User: A tryptophan, with an aspartate right beside it, marks the site where an antibody Fv is modelled on a cyclophilin TM1367-like domain-containing protein from Pseudomonadota.

Target: MRKLKISVGKVHLEVELLDTPTADAIYAAAPFESRAATWDGEVYFTIPVKAEREADARAVVELGELAYRVEGEAVVIAFAPTPASVGDEIRLAAPENIWAKGPVEPHAMLKIEPGELVKVEPVSA

Starting Fv: VH: EVQLVESGGGLVQPKGSLKLSCAASGFPGLPPSMNWVRQAPGKGLEWVARIIKLYGDSATYYADSVKDRFTISRDDSQSMLYLQMNNLKTEDTAMYYCVRLGVLVSDKNVGLVLDYWGQGTLVTVSA VL: DIQMTQSTSSLSASLGDRVTISCRASQDIDNQLNWYQQKPDGTVKVLIYYASSLQSGVPSRFSGSGSGTDYSLTISNLEQEDIATYFCQQYYDRPWTFGGGTKLEIK

Modelled complex:
């Protein structure tokens, strides 16, 4: 199982990659840096990866699933209901590629400020 | 038909208190991100407060001009948004709008917009 | 706080005209700008989001442009129903702020 370490300021998570074209592209591009942006219920950051929307892209996700937003070439970590959500669901603005899973903690994510440094790096043995 | 209907406005003296309500109907529940925006007579629009839904909790944000005096809250079971206004000042005189934050998507762009607005409720703070 | 400046507070034009309303941010807001229309009865709706994307149901005579700190709303083929006050609004950083508004009147 391929793994990446994602650091956003003081928040660190180790994510397990799914077997998808998007996951392959992101793994091949690591390591790289970015800067965080935030929306209600989301932390996201642009990445040096261009990928097409996959046939099984989803708008409604589970906590811990990481998405790639085709429209912004960005990783999206949704951790709570968003402005697009109904009830308690976690809903992205559009169907996007799910490429990894990790232990996302909502209150830690809420504390991330726009502009915080993001690092994405392979996990060594 | 979706509607946001504000109520609870009125005349109040400085240092007084008032609680505004907003009833949401036609939505599949109170939207996760709700806002209050105000407009003083003859002036422009000013964002006042926002509340977003979290797992078992909520997060709130305030304009500096109202911080520590106003409290935004929500009751999801009743589809209601509230604004408790304490220690009111004459500069708080305004029409208060209940507003949903929505997400819009085009081919290449995603945006956050204040897309549904109530008709407003007037608050007048006068000695 | 990011200040949003609409230098023109009111504007008069004739039916069929093209008008342009300007909005300047005190810093780069990376196209995170919306345009709203407030009708005389107080009702507000969004026209343009993300600087240039047209909201569903809004006539194509409305368009948005700009980047960085300078943004514009253009109304072509001005119609009677376009009598309103127009506000820009940034959502780049908290607090979210509006321009002072531009009141449009038809001669």

How do they meet?

Model: Target Trp39 lies on a strand, against H:Val103, H:Val110 and H:Leu112 of CDR-H3. Target Asp40, in a loop, forms a salt bridge with H:Arg50 and a hydrogen bond with H:Ser33. H: and L: mark the binder's heavy and light chains, unprefixed residues are the target's, and numbering is sequential along each chain. Every structure and outcome here is a computed view of the interface, not a lab measurement. Each trial starts from the parent sequence, the best design so far.

User: True or false: with phenylalanine in place of H:Gly102 and alanine in place of H:Val103, predicted binding weakens.

Model: True, it is predicted to bind less well. In the parent's CDR-H3, the glycine grazes Pro83 and the valine rests against Trp39, Pro83 and Ala93. The variant has no reliable placement. Added bulk at one position or lost hydrophobic surface at the other could be responsible.

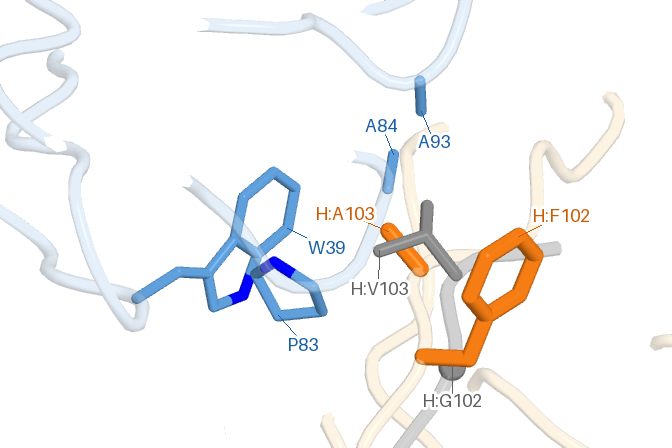
Phenylalanine in place of H:Gly102 and alanine in place of H:Val103, with old side chains gray, new ones orange, and target Trp39, Pro83 and Ala93 blue. In every panel, a dashed line is a polar contact in that particular model; the text goes by what most predictions agree on, which may be fewer bonds.

User: Is isoleucine in place of H:Leu101, with phenylalanine in place of H:Asp107, an upgrade?

Model: No, more of a predicted sidegrade, so the parent sequence stays. In CDR-H3, isoleucine meets Pro83 as the similarly sized leucine does, and H:107 only brushes Glu71 with either side chain.

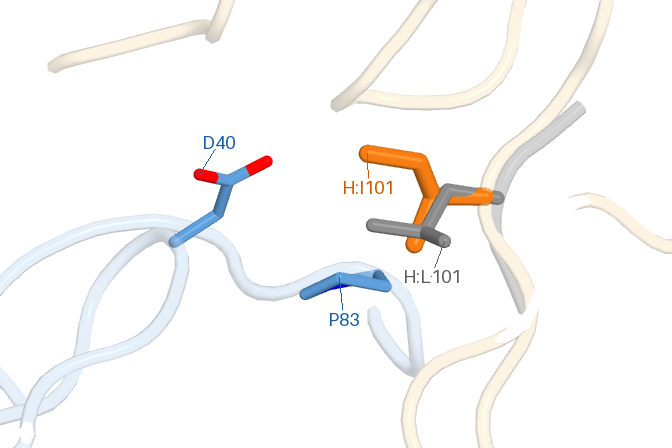
Isoleucine in place of H:Leu101, near target Asp40 and Pro83.

User: Would tyrosine in place of H:Gly102 hurt how the binder sticks?

Model: Yes, it's predicted to hurt. Glycine's faint contact with Pro83 gives way to an uncertain pose. Since H:Val103 is intact, a large ring here is enough to do harm, perhaps by crowding the target loop.

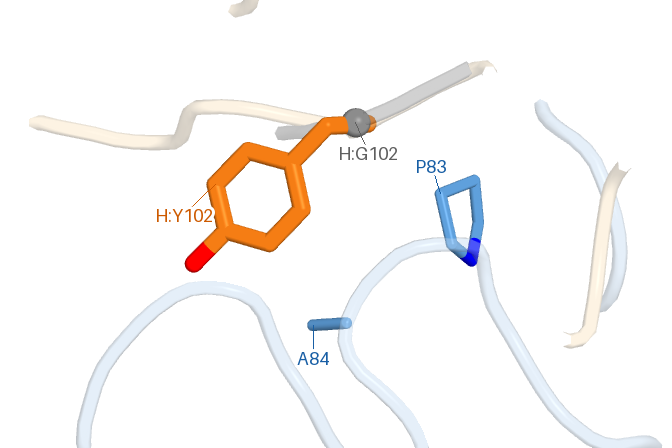
Tyrosine in place of H:Gly102, laid onto the parent's pose near target Pro83 and Ala84.

User: True or false: valine in place of H:Pro32, with proline in place of H:Leu101, weakens predicted binding.

Model: True, weaker binding is expected. H:Pro32 in CDR-H1 lies against Pro81 and Ser85, and H:Leu101 against Pro83, so both swaps face the same target loop. The variant cannot be placed confidently. Either swap could alter the backbone's shape, and this trial doesn't separate them.

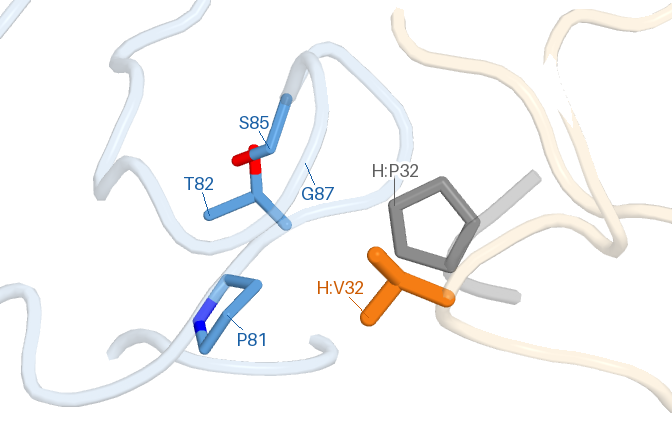
Valine in place of H:Pro32, near target Pro81 and Ser85.

User: Is threonine in place of H:Val105 an upgrade?

Model: No, a predicted downgrade. This CDR-H3 valine touches Ala93, whereas threonine leaves the pose in doubt. Trading a methyl for a hydroxyl may cost some nonpolar contact, at least in this parent sequence.

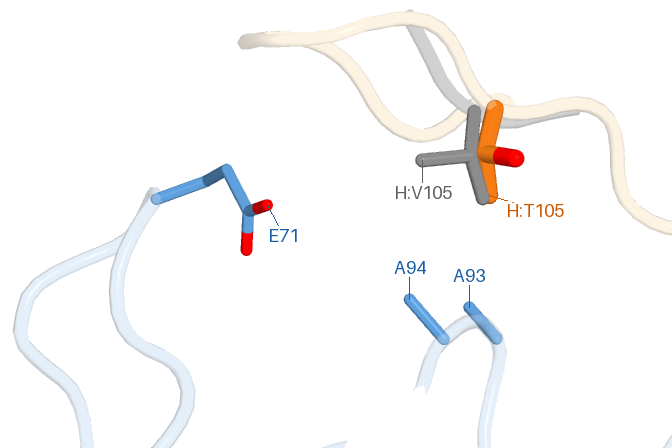
Threonine in place of H:Val105, near target Glu71 and Ala93.

User: Would serine in place of H:Gly29, with phenylalanine in place of H:Ile52, hurt?

Model: No, it's predicted to help greatly, and this becomes the parent sequence. In CDR-H2, phenylalanine keeps isoleucine's contact with Asp40 and also reaches Leu110, a hydrophobic partner on a target helix. Nearby, H:Leu54 picks up Phe79. In CDR-H1, serine just skims Gly87, where glycine has no steady contact. The ring looks the likelier contributor, but the swaps come together.

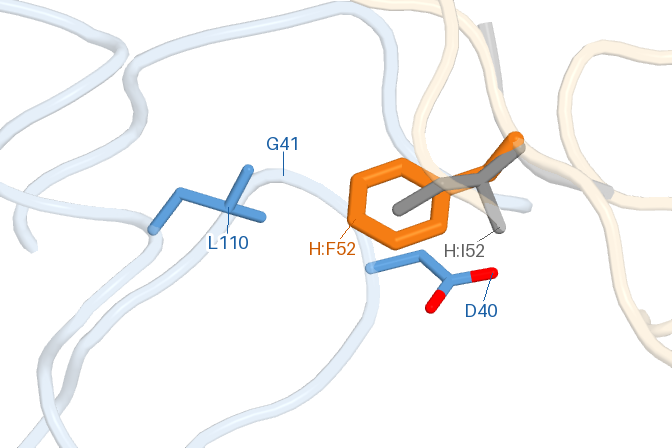
Phenylalanine in place of H:Ile52, near target Asp40 and Leu110.

User: True or false: with asparagine in place of H:Ser33, predicted binding falls below the parent's.

Model: True, it is modelled as binding less well. Both side chains hydrogen-bond to Asp40 from CDR-H1, but only serine also nestles against it. Close fit may matter alongside the bond.

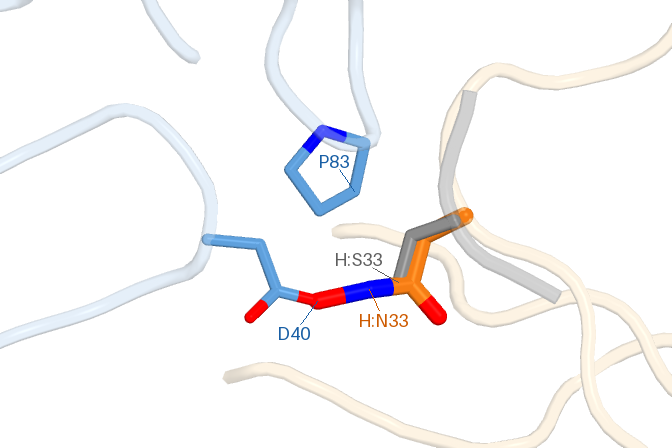
Asparagine in place of H:Ser33, near target Asp40 and Pro83.

User: Is leucine in place of H:Phe52 an upgrade?

Model: No, a large predicted downgrade. Phenylalanine spans Asp40 and Leu110, while leucine yields no dependable pose, even with H:Ser29 present. Hydrophobicity alone seems insufficient, and the ring's reach or flat face probably matters.

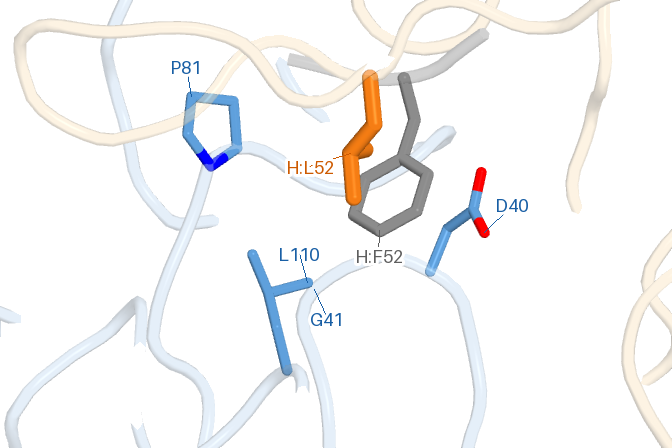
Leucine in place of H:Phe52, near target Asp40, Pro81 and Leu110.

User: Would tyrosine in place of H:Pro32 hurt?

Model: Yes, it's predicted to hurt badly. Proline fits against Pro81 and Ser85, but with tyrosine the placement becomes unreliable. As the valine-containing variant also fares worse, proline's compact, rigid ring may suit this spot.

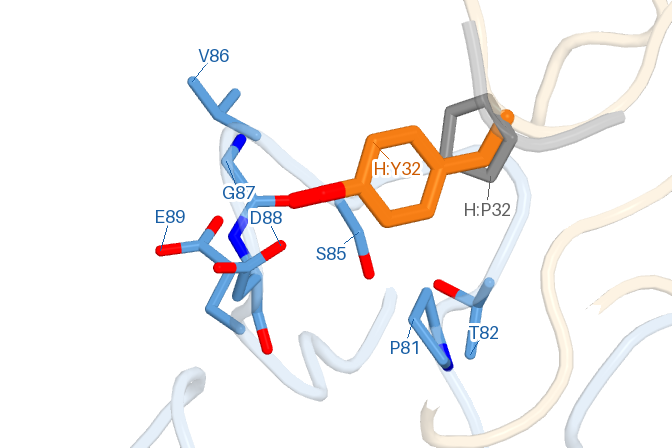
Tyrosine in place of H:Pro32, near target Pro81, Ser85 and Asp88.

User: True or false: glutamate in place of H:Asp57, with lysine in place of L:Arg94, weakens predicted binding.

Model: False; it is expected to bind better, and both swaps join the parent sequence. In CDR-H2, aspartate simply touches the helical His107, while the longer glutamate hydrogen-bonds to it. In CDR-L3, arginine has no steady partner, while lysine forms a salt bridge with Glu113. Both keep their charge and change their geometry, and either could supply the gain.

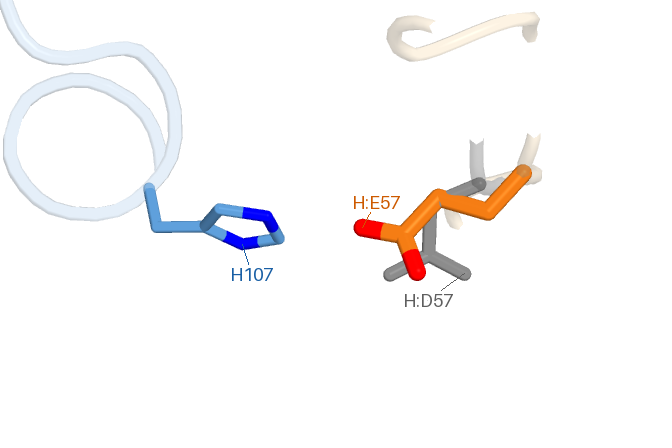
Glutamate in place of H:Asp57, near target His107.

User: In this parent sequence, is tyrosine in place of H:Gly102 an upgrade?

Model: No, a steep predicted downgrade. Again glycine lightly touches Pro83 and tyrosine leaves the pose unresolved. The gains elsewhere apparently make no room for a ring.

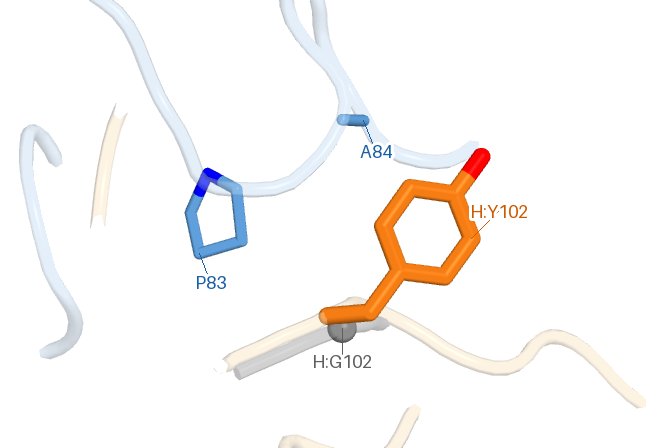
Tyrosine in place of H:Gly102, near target Pro83 and Ala84.

User: Would valine in place of L:Pro95 hurt?

Model: No, predicted binding improves greatly, and valine enters the parent sequence. Neither residue steadily touches the target, so the effect seems indirect. Neighbouring L:Lys94 gains hydrogen bonds to the backbone of Leu110 and Ile112, and H:Lys108 pairs backbone to backbone with Gly72, although L:Asp93 loses contact with Pro114. Removing proline's constraint may let CDR-L3 settle differently.

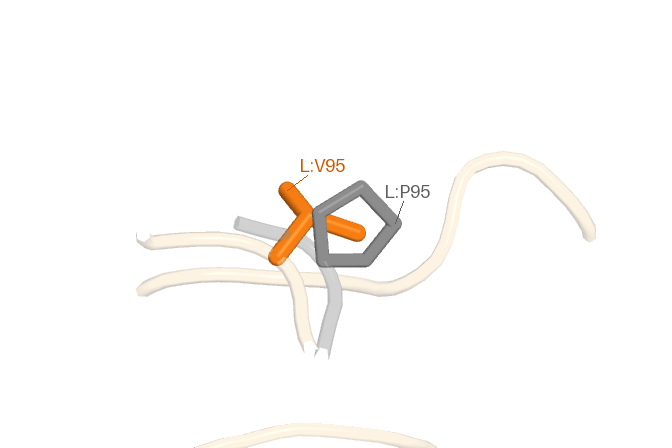
Valine in place of L:Pro95, with no target residue close enough to draw.

User: True or false: leucine in place of H:Tyr55, with arginine in place of H:Leu112, weakens predicted binding.

Model: True, it is predicted to bind less well. In CDR-H2, leucine trades tyrosine's contacts with Ala80 and Pro106 for Pro81. In CDR-H3, arginine keeps Trp39, loses Pro83, and adds a salt bridge with Glu42 and a hydrogen bond to Tyr44, but sits near the similarly charged Arg69. H:Val110 also loses Trp39, while H:Pro32 gains Thr82. Repulsion and lost packing may outweigh the new bonds, though neither swap can be blamed alone.

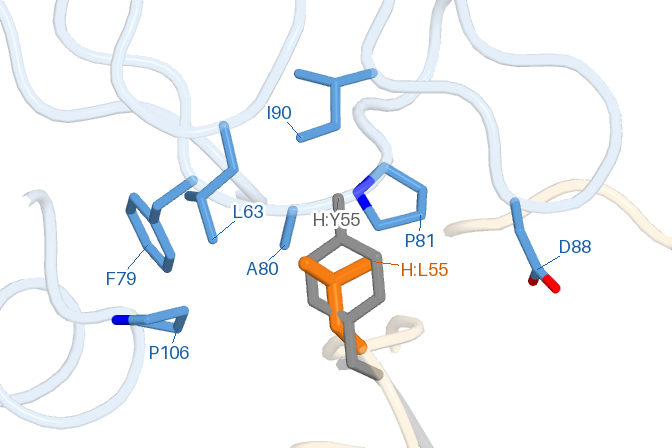
Leucine in place of H:Tyr55, near target Ala80, Pro81 and Pro106.

User: Is threonine in place of H:Val105 an upgrade for the current parent sequence?

Model: No, a predicted sidegrade, so valine stays. Valine now meets Glu71 and Ala93, and threonine keeps only Ala93. These contacts don't explain why the earlier penalty disappears; perhaps the rest of the interface now compensates.

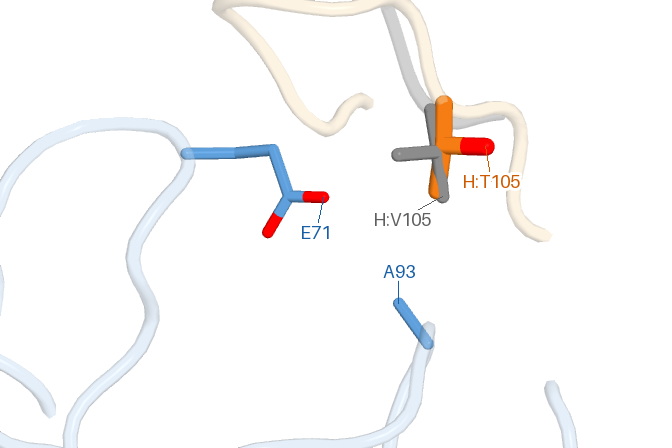
Threonine in place of H:Val105, near target Glu71 and Ala93.

User: Would serine in place of H:Gly102 hurt?

Model: No, no real effect is predicted, and glycine stays. Serine grazes Pro83 just as glycine does, while H:Ser33 gains Pro83 and H:Val110 loses Arg69. The trouble with aromatic rings here therefore seems to be size, rather than a strict need for glycine.

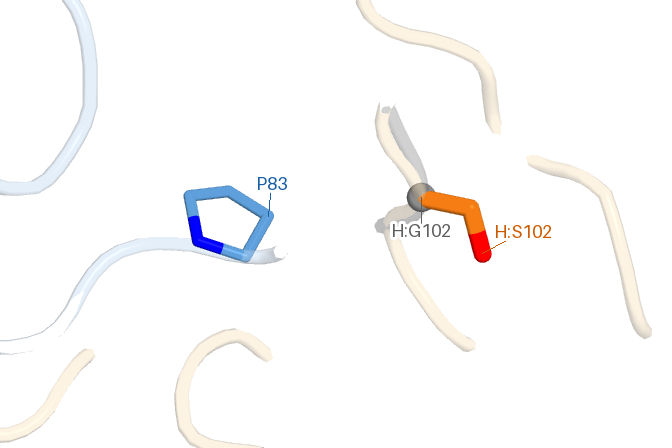
Serine in place of H:Gly102, near target Pro83.

User: True or false: proline in place of H:Ser33, with tryptophan in place of H:Tyr55, weakens predicted binding.

Model: True, weaker binding is expected. Tryptophan keeps Ala80 and Pro106, adds Phe79 and Ile90, and hydrogen-bonds to the Phe79 backbone. Proline lies against Asp40 and Pro83 but lacks serine's hydroxyl for bonding to Asp40. H:Lys53 also loses its hydrogen bond to the Gly87 backbone, while H:Pro32 gains Thr82. The lost bonds may outweigh the extra packing, but tryptophan's own effect is unknown.

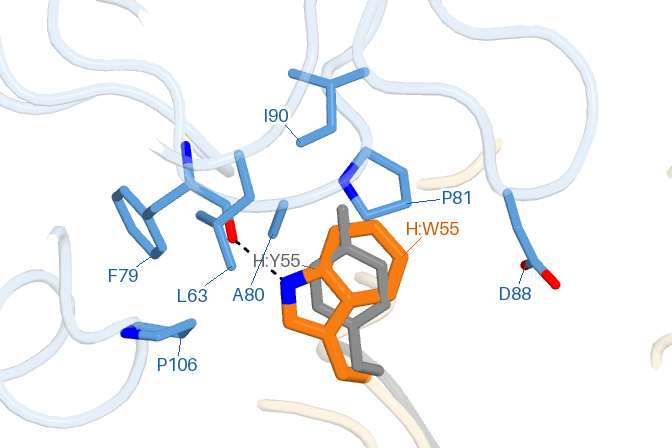
Tryptophan in place of H:Tyr55, near target Phe79, Ala80, Ile90 and Pro106.

User: Which design comes out best overall?

Model: This one: VH: EVQLVESGGGLVQPKGSLKLSCAASGFPSLPPSMNWVRQAPGKGLEWVARIFKLYGESATYYADSVKDRFTISRDDSQSMLYLQMNNLKTEDTAMYYCVRLGVLVSDKNVGLVLDYWGQGTLVTVSA VL: DIQMTQSTSSLSASLGDRVTISCRASQDIDNQLNWYQQKPDGTVKVLIYYASSLQSGVPSRFSGSGSGTDYSLTISNLEQEDIATYFCQQYYDKVWTFGGGTKLEIK

It carries H:Ser29, H:Phe52, H:Glu57, L:Lys94 and L:Val95. It is predicted to bind far better than the starting Fv, with a confidently modelled interface.

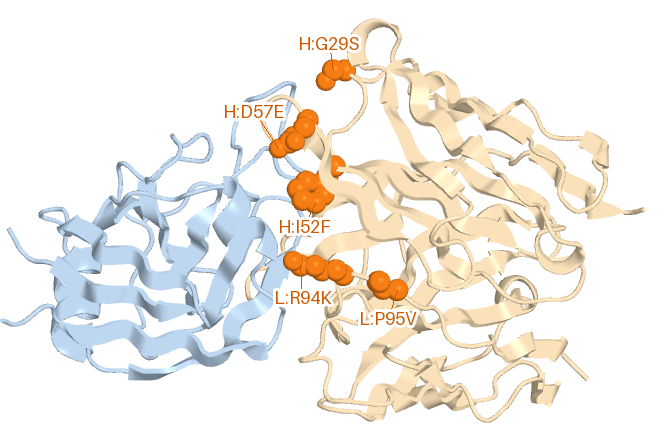
The whole final complex, with the target pale blue, the binder pale orange, and side chains that differ from the start as orange spheres.

User: What does this target want from a binder?

Model: The predictions favor nonpolar CDR-H3 side chains over Trp39, Pro83 and Ala93: leucine or isoleucine at H:101, plus H:Val103, H:Val110 and H:Leu112. Around Asp40, they favor a small hydrogen-bond donor at H:33 and phenylalanine at H:52 reaching Leu110, alongside the H:Arg50 salt bridge, which no trial varies. Along the Pro81 loop, the favored design keeps the compact H:Pro32 and pairs H:Lys53 with Asp88, while H:Tyr55 covers Ala80 and Pro106.

They also favor H:Glu57 and L:Lys94 as a pair, bonding to His107 and to the backbone of Leu110 and Ile112, with valine rather than proline at L:95.

They argue against aromatic rings at H:102, tyrosine at H:32, asparagine at H:33 and leucine at H:52, and threonine at H:105 is neutral at best. Combinations that give up the H:Ser33 hydrogen bond or bring positive charge near Arg69 are also predicted to fare worse, even when they add contacts elsewhere.